Side-chain substitutions in a minibinder directed at a glyoxalase

The target is a glyoxalase from the Terrabacteria group.

Target sequence: MSVDLAEVCFLTRDVPRLAAFYRDLLGTPSDGDDPVHQTFEQNGLQISIQRDDSTEPEGRQRLVIAFTVDDVDTEHERLRGLGVQVLEPPTTRPWGARNLVVADPDGNRVYLRTLLVG

Starting binder sequence: MSRERLREIIEYILEETDDQVEIAFELGEALSKENGATLEAVAEIGNRLIFIFRSGDSVDLHVFDPREDFDLDVLADLWESILERLER

Every structure and binding outcome described here is predicted by computation rather than measured.

The first step changes binder valine 42 to tyrosine, and predicted binding is much weaker. Val42 lies in the first strand and pairs its backbone with target Val64. Tyr42 loses that pairing and only grazes target Leu63, while binder Ile52 and Val59 leave target Leu5. The ring may be too bulky to let the strands meet, and the starting sequence remains the working design.

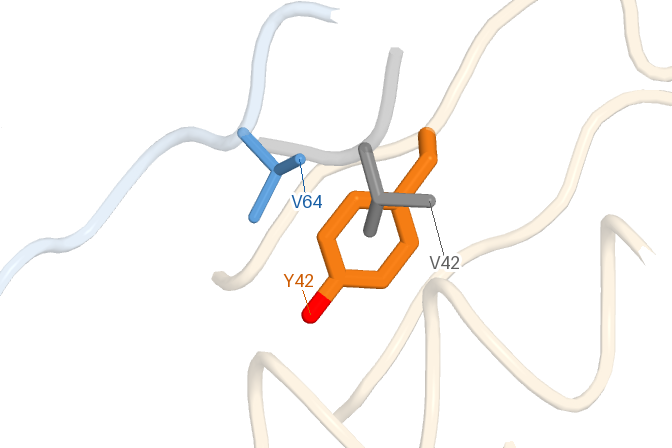
Valine 42 to tyrosine near target Val64, with the old side chain in gray, the new one in orange and target residues in blue. Dashes in these pictures mark polar contacts in a single prediction; the discussion ignores those that don't recur across predictions.

The second step combines isoleucine 13 to valine, alanine 30 to valine and valine 42 to isoleucine. The predicted effect is strongly negative. Both helical positions, 13 and 30, still touch target Trp95, and Ile42 keeps the backbone pairing. Binder Asp19 gains a salt bridge to target Arg62, but binder Ala41 leaves target Ile65. These modest shifts do not readily explain so large a loss.

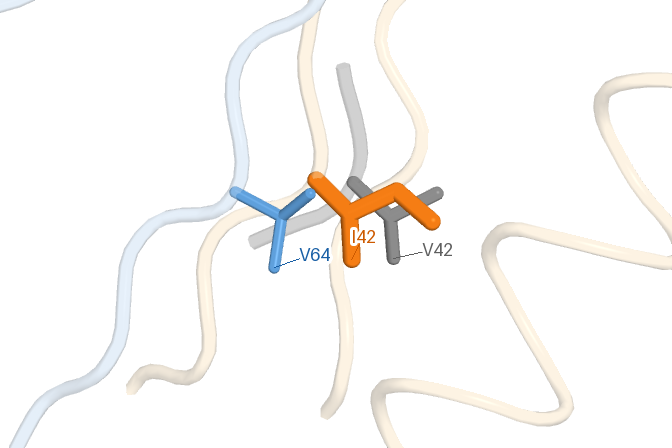
Valine 42 to isoleucine beside target Val64.

Changing valine 21 to tyrosine, glutamate 29 to leucine and arginine 54 to threonine puts the design far behind in the prediction. No reliable binding pose emerges. The original Val21 rests on target Arg62 and Val64, and Arg54 contacts target Asn43. Glu29, in the second helix, hydrogen-bonds to target Trp95 and Asn99 and forms a salt bridge with Arg113. Leucine can supply none of these polar bonds, although its share of the loss is unknown.

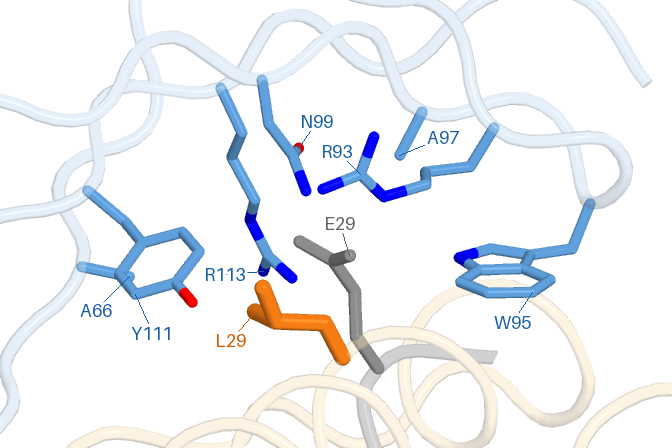
Glutamate 29 to leucine, with target residues including Trp95, Asn99 and Arg113.

Next, leucine 39 to glycine, alanine 41 to valine and arginine 54 to methionine are together predicted to be harmful. Position 39 loses its backbone hydrogen bond to target Arg113, and Met54 gives up target Asn43, while Val41 still meets target Ile65. Glycine may loosen the first strand, and a new backbone bond from binder Thr38 to target Thr68 apparently does not compensate.

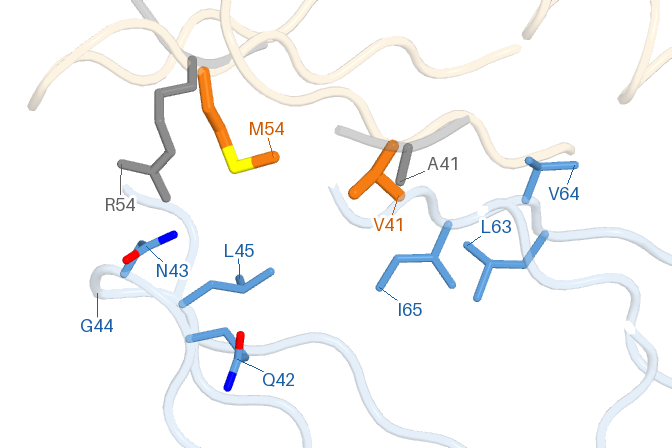
Alanine 41 to valine and arginine 54 to methionine, with target residues including Asn43 and Ile65.

With tyrosine 12 to isoleucine, glutamate 29 to arginine and leucine 39 to isoleucine, predicted binding is far weaker. The binder has no dependable placement. Tyr12, in the first helix, ordinarily lies against target Arg93, Pro94 and Trp95, a surface that isoleucine might cover less well. Arg29 also puts a positive charge where glutamate paired with target Arg113, so repulsion plausibly contributes.

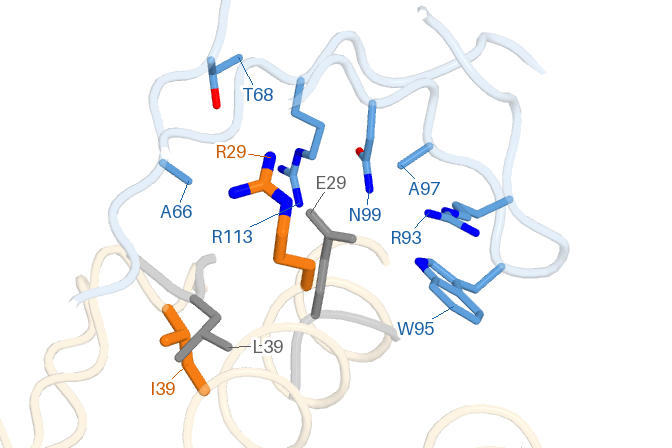
Glutamate 29 to arginine and leucine 39 to isoleucine, with target residues including Thr68, Asn99 and Arg113.

The sixth step introduces arginine 5 to isoleucine, lysine 33 to phenylalanine and leucine 39 to methionine, and comes out far behind in the prediction. The pose is again uncertain. In the working design, Arg5 hydrogen-bonds to the backbone of target Pro94, while Lys33 lies along target Trp95, Gly96 and Leu115 and bonds to the backbone of Leu116. Neither replacement side chain can donate such a bond, which may be part of the cost.

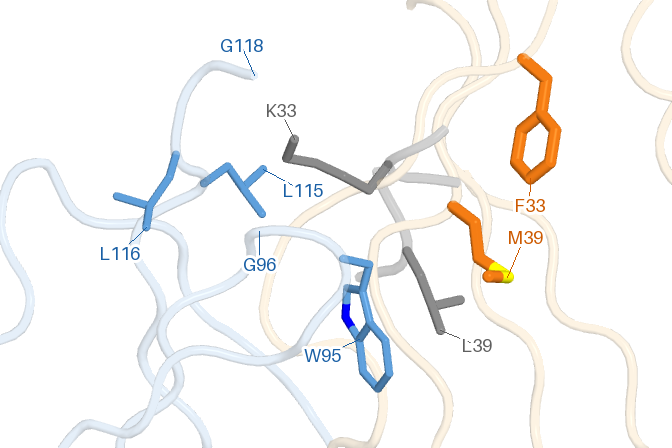
Lysine 33 to phenylalanine and leucine 39 to methionine, overlaid on the earlier pose near target Trp95, Leu115 and Leu116.

Isoleucine 9 to tyrosine is predicted to be harmless, though it brings no advantage and is not retained. The larger ring extends this first-helix contact from target Trp95 to Pro94, while binder Arg5 loses its hydrogen bond to that proline. The gain and loss may cancel.

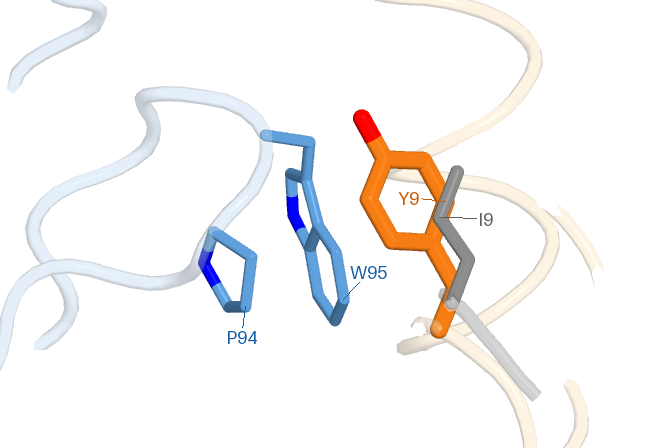
Isoleucine 9 to tyrosine beside target Pro94 and Trp95.

For valine 21 to histidine, phenylalanine 25 to leucine and isoleucine 52 to leucine, the predicted effect is strongly negative. No convincing complex is obtained. Val21 and Phe25 normally cover target Val64 from the second helix, with Phe25 also reaching Ala66 and Tyr111, and Ile52 meets target Leu5. A more polar residue at 21 and a smaller one at 25 could both weaken this hydrophobic cover.

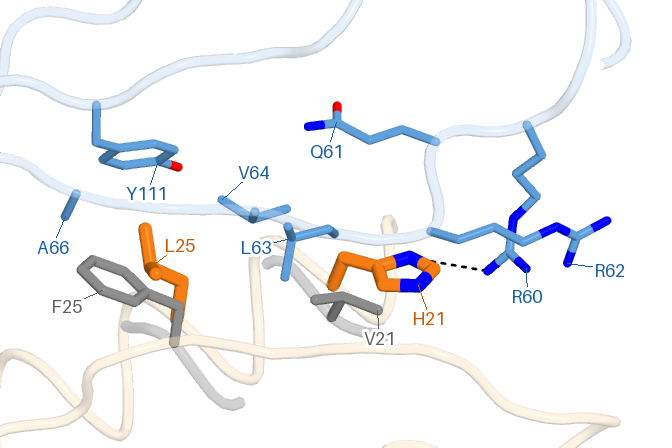
Valine 21 to histidine and phenylalanine 25 to leucine, with target residues including Val64, Ala66 and Tyr111.

Valine 42 to threonine leaves predicted binding about the same and is not adopted. Threonine resembles valine in size and branching, and the backbone pairing with target Val64 survives. Set beside the tyrosine result, this suggests that shape matters more here than a wholly nonpolar side chain.

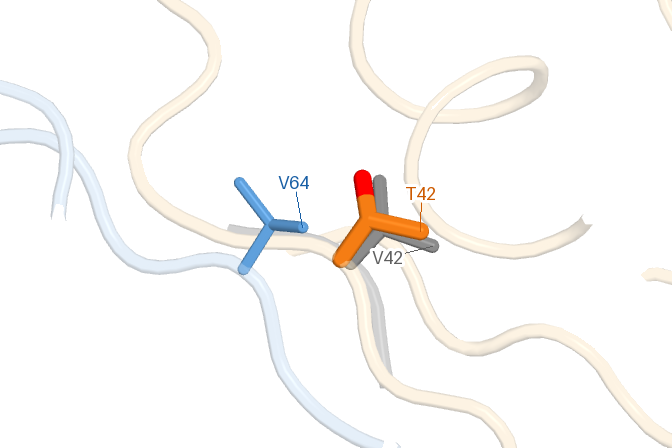
Valine 42 to threonine beside target Val64.

The tenth step makes valine 21 to tryptophan, leucine 39 to tryptophan and leucine 61 to tryptophan. Predicted binding is much weaker. Trp21 spreads over target Gln61 to Val64, but Trp39 trades its backbone bond to target Arg113 for contact with Leu5. Binder Trp61 and Ile52 lose that leucine, and Ala41 loses target Ile65. The combined bulk probably displaces the binder's sheet.

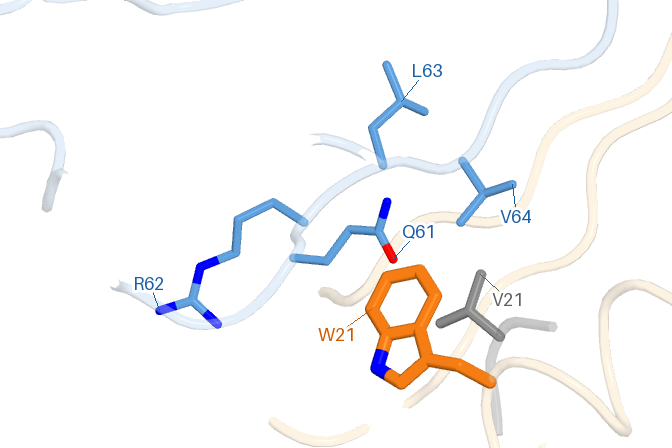
Valine 21 to tryptophan against target Gln61, Arg62, Leu63 and Val64.

The predicted effect of alanine 43 to threonine is neutral. This first-strand alanine scarcely reaches the target, whereas threonine hydrogen-bonds to the backbone of target Arg62 and touches Leu63. The added contacts yield no evident benefit, so alanine stays.

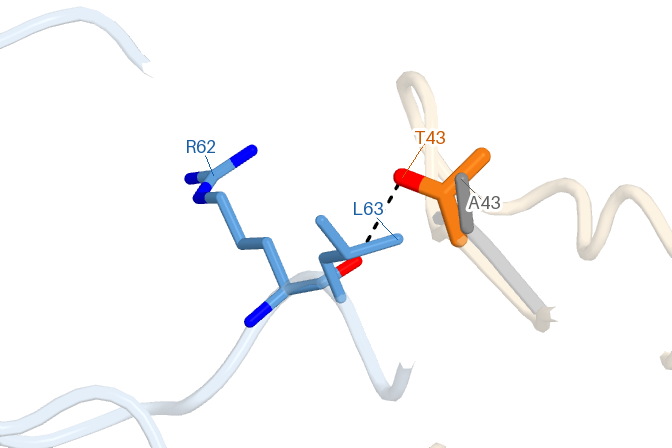
Alanine 43 to threonine near target Arg62 and Leu63.

Leucine 61 to threonine, in the third strand, comes out level in the prediction and is set aside. The shorter side chain nearly loses touch with target Leu5, suggesting that this particular contact contributes little.

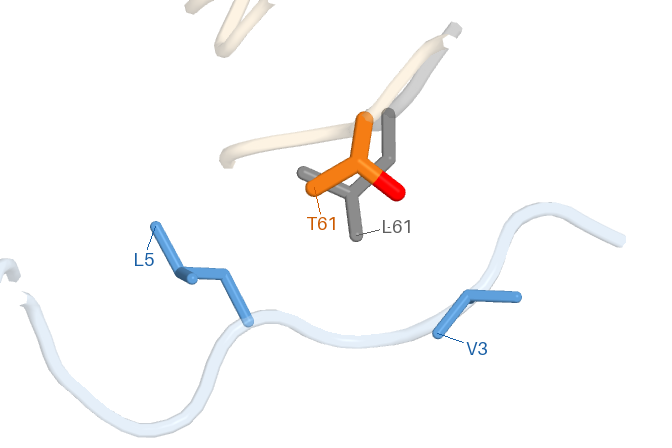
Leucine 61 to threonine near target Val3 and Leu5.

Glutamate 26 to glutamine makes no appreciable difference to predicted binding. This second-helix position keeps its contact with target Trp95 but loses a salt bridge to Arg93 and a hydrogen bond to Tyr111. Binder Tyr12 gains a hydrogen bond to target Arg93, perhaps compensating. The working design keeps glutamate.

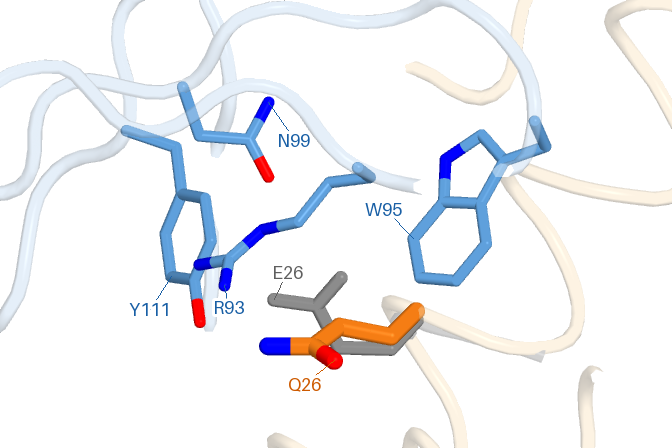
Glutamate 26 to glutamine among target Arg93, Trp95, Asn99 and Tyr111.

With valine 21 to leucine, predicted binding is stronger. Leucine keeps the contacts with target Arg62 and Val64 and also reaches Leu63. Its extra length probably fills the space against the target strand better, outweighing the loss of a salt bridge between binder Glu44 and target Arg62. The Leu21 variant becomes the working design.

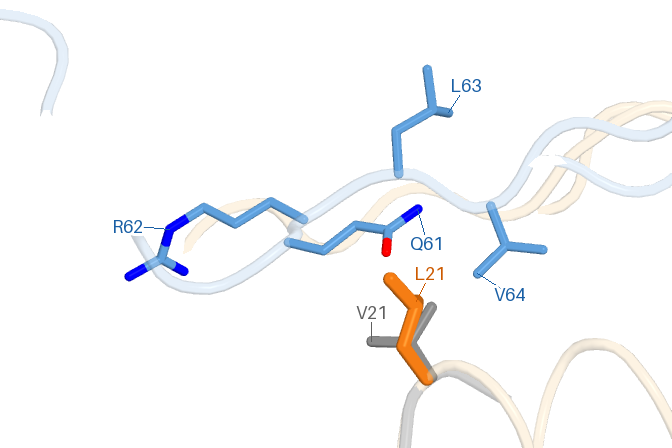
Valine 21 to leucine against target Gln61, Arg62, Leu63 and Val64.

On this background, alanine 30 to isoleucine, lysine 33 to isoleucine and tryptophan 79 to phenylalanine are predicted to be very harmful. Ile30 still touches target Trp95, but Ile33 loses target Gly96 and the hydrogen bond to Leu116. Nearby, binder Tyr12 leaves target Arg93, which gains a salt bridge from binder Glu16. The helices may be reseating around Trp95. Position 79, in the third helix, has no lasting target contact with either side chain, so any effect there is probably indirect.

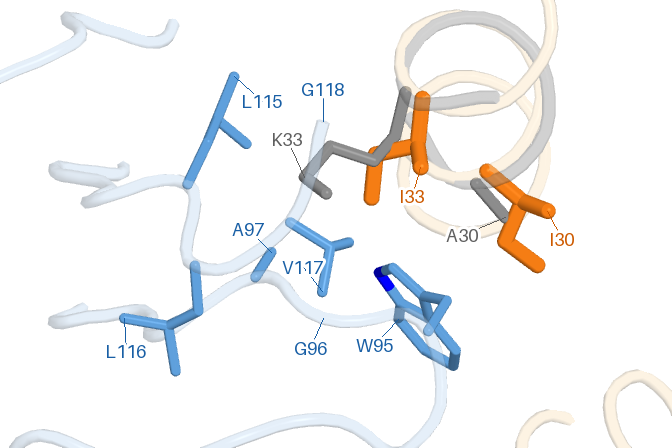
Alanine 30 to isoleucine and lysine 33 to isoleucine, with target residues including Trp95, Gly96, Leu115 and Leu116.

The combination of phenylalanine 25 to leucine, glutamate 29 to arginine and glutamate 44 to leucine comes out far behind in the prediction. Its pose cannot be assigned with confidence. The substitutions shrink the side chain covering target Val64 and remove the acidic partners of target Arg113 and Arg60, the latter paired with Glu44 in the working design. Any of these could matter.

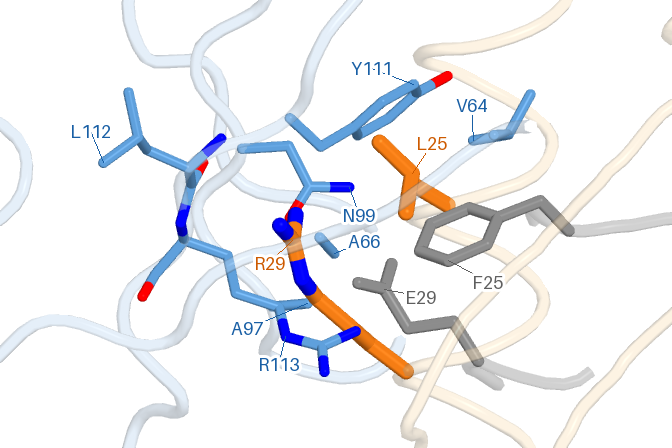
Phenylalanine 25 to leucine and glutamate 29 to arginine, overlaid on the earlier pose near target Val64, Tyr111 and Arg113.

Alanine 30 to valine is now made alone, and the predicted effect is negative. Valine still touches target Trp95, but binder Lys33 gains a bond to that residue's backbone and leaves target Leu115. A branched side chain may crowd the tryptophan or suit the helix less well, consistent with the combinations containing Val30 or Ile30.

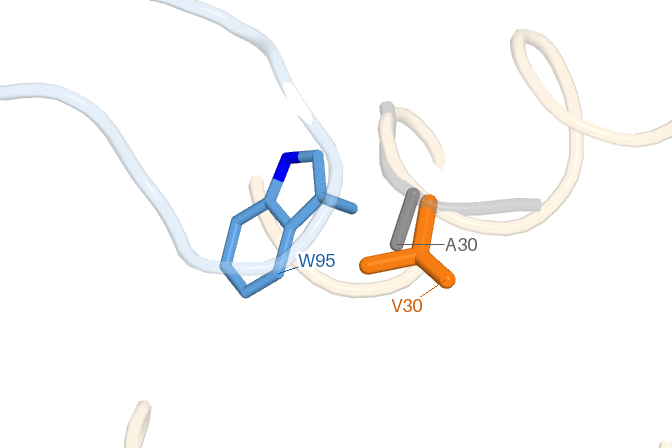
Alanine 30 to valine against target Trp95.

Isoleucine 9 to tyrosine, aspartate 19 to glutamate and glutamate 22 to aspartate together come out ahead in the prediction. Tyr9 again spans target Pro94 and Trp95. Loop residue 19, previously without a stable contact, now forms a salt bridge with target Arg109. In the second helix, Asp22 keeps the salt bridge to that arginine and adds packing and a hydrogen bond with target Tyr111, while binder Glu26 gains a bond to target Asn99. Tyr9 was neutral alone on the starting sequence, which hints at the acidic pair, but their effects are not isolated. All three substitutions are retained.

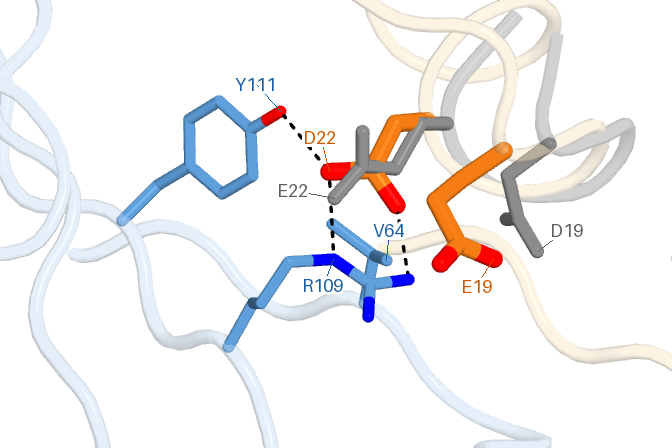
Aspartate 19 to glutamate and glutamate 22 to aspartate near target Val64, Arg109 and Tyr111.

This design, carrying Tyr9, Glu19, Leu21 and Asp22, is the best overall. It has a confidently modelled interface and stronger predicted binding than the start.

Final binder sequence: MSRERLREYIEYILEETDEQLDIAFELGEALSKENGATLEAVAEIGNRLIFIFRSGDSVDLHVFDPREDFDLDVLADLWESILERLER

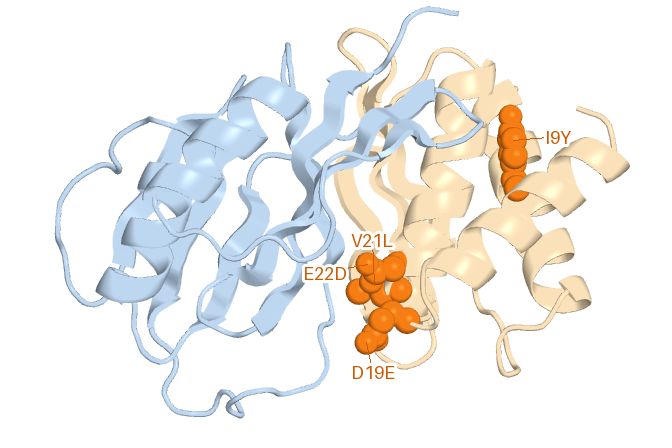
The final complex, with the target in pale blue, the binder in pale orange and the side chains that differ from the start as orange spheres.

The predictions favor a binder that pairs its first strand, through positions 40, 42 and 44, with the target segment from Arg62 to Ala66, using a compact valine or threonine at 42. They favor hydrophobic cover of target Val64, with leucine at 21 alongside the original Phe25. Around target Trp95, the preferred arrangement uses binder Tyr12, Ile13, a small alanine at 30, Lys33, and either isoleucine or tyrosine at 9. Acidic binder residues face the target's arginines, with 19 and 22 at Arg109, 29 at Arg113, and 44 at Arg60 and Arg62, while the charge at 26 appears dispensable.

The clearest things to avoid, according to the predictions, are tyrosine at binder position 42 and valine at 30. Rings at 21, bulky residues in the sheet and replacements of Phe25, Glu29 or Lys33 also warrant caution, although that evidence comes from combined substitutions.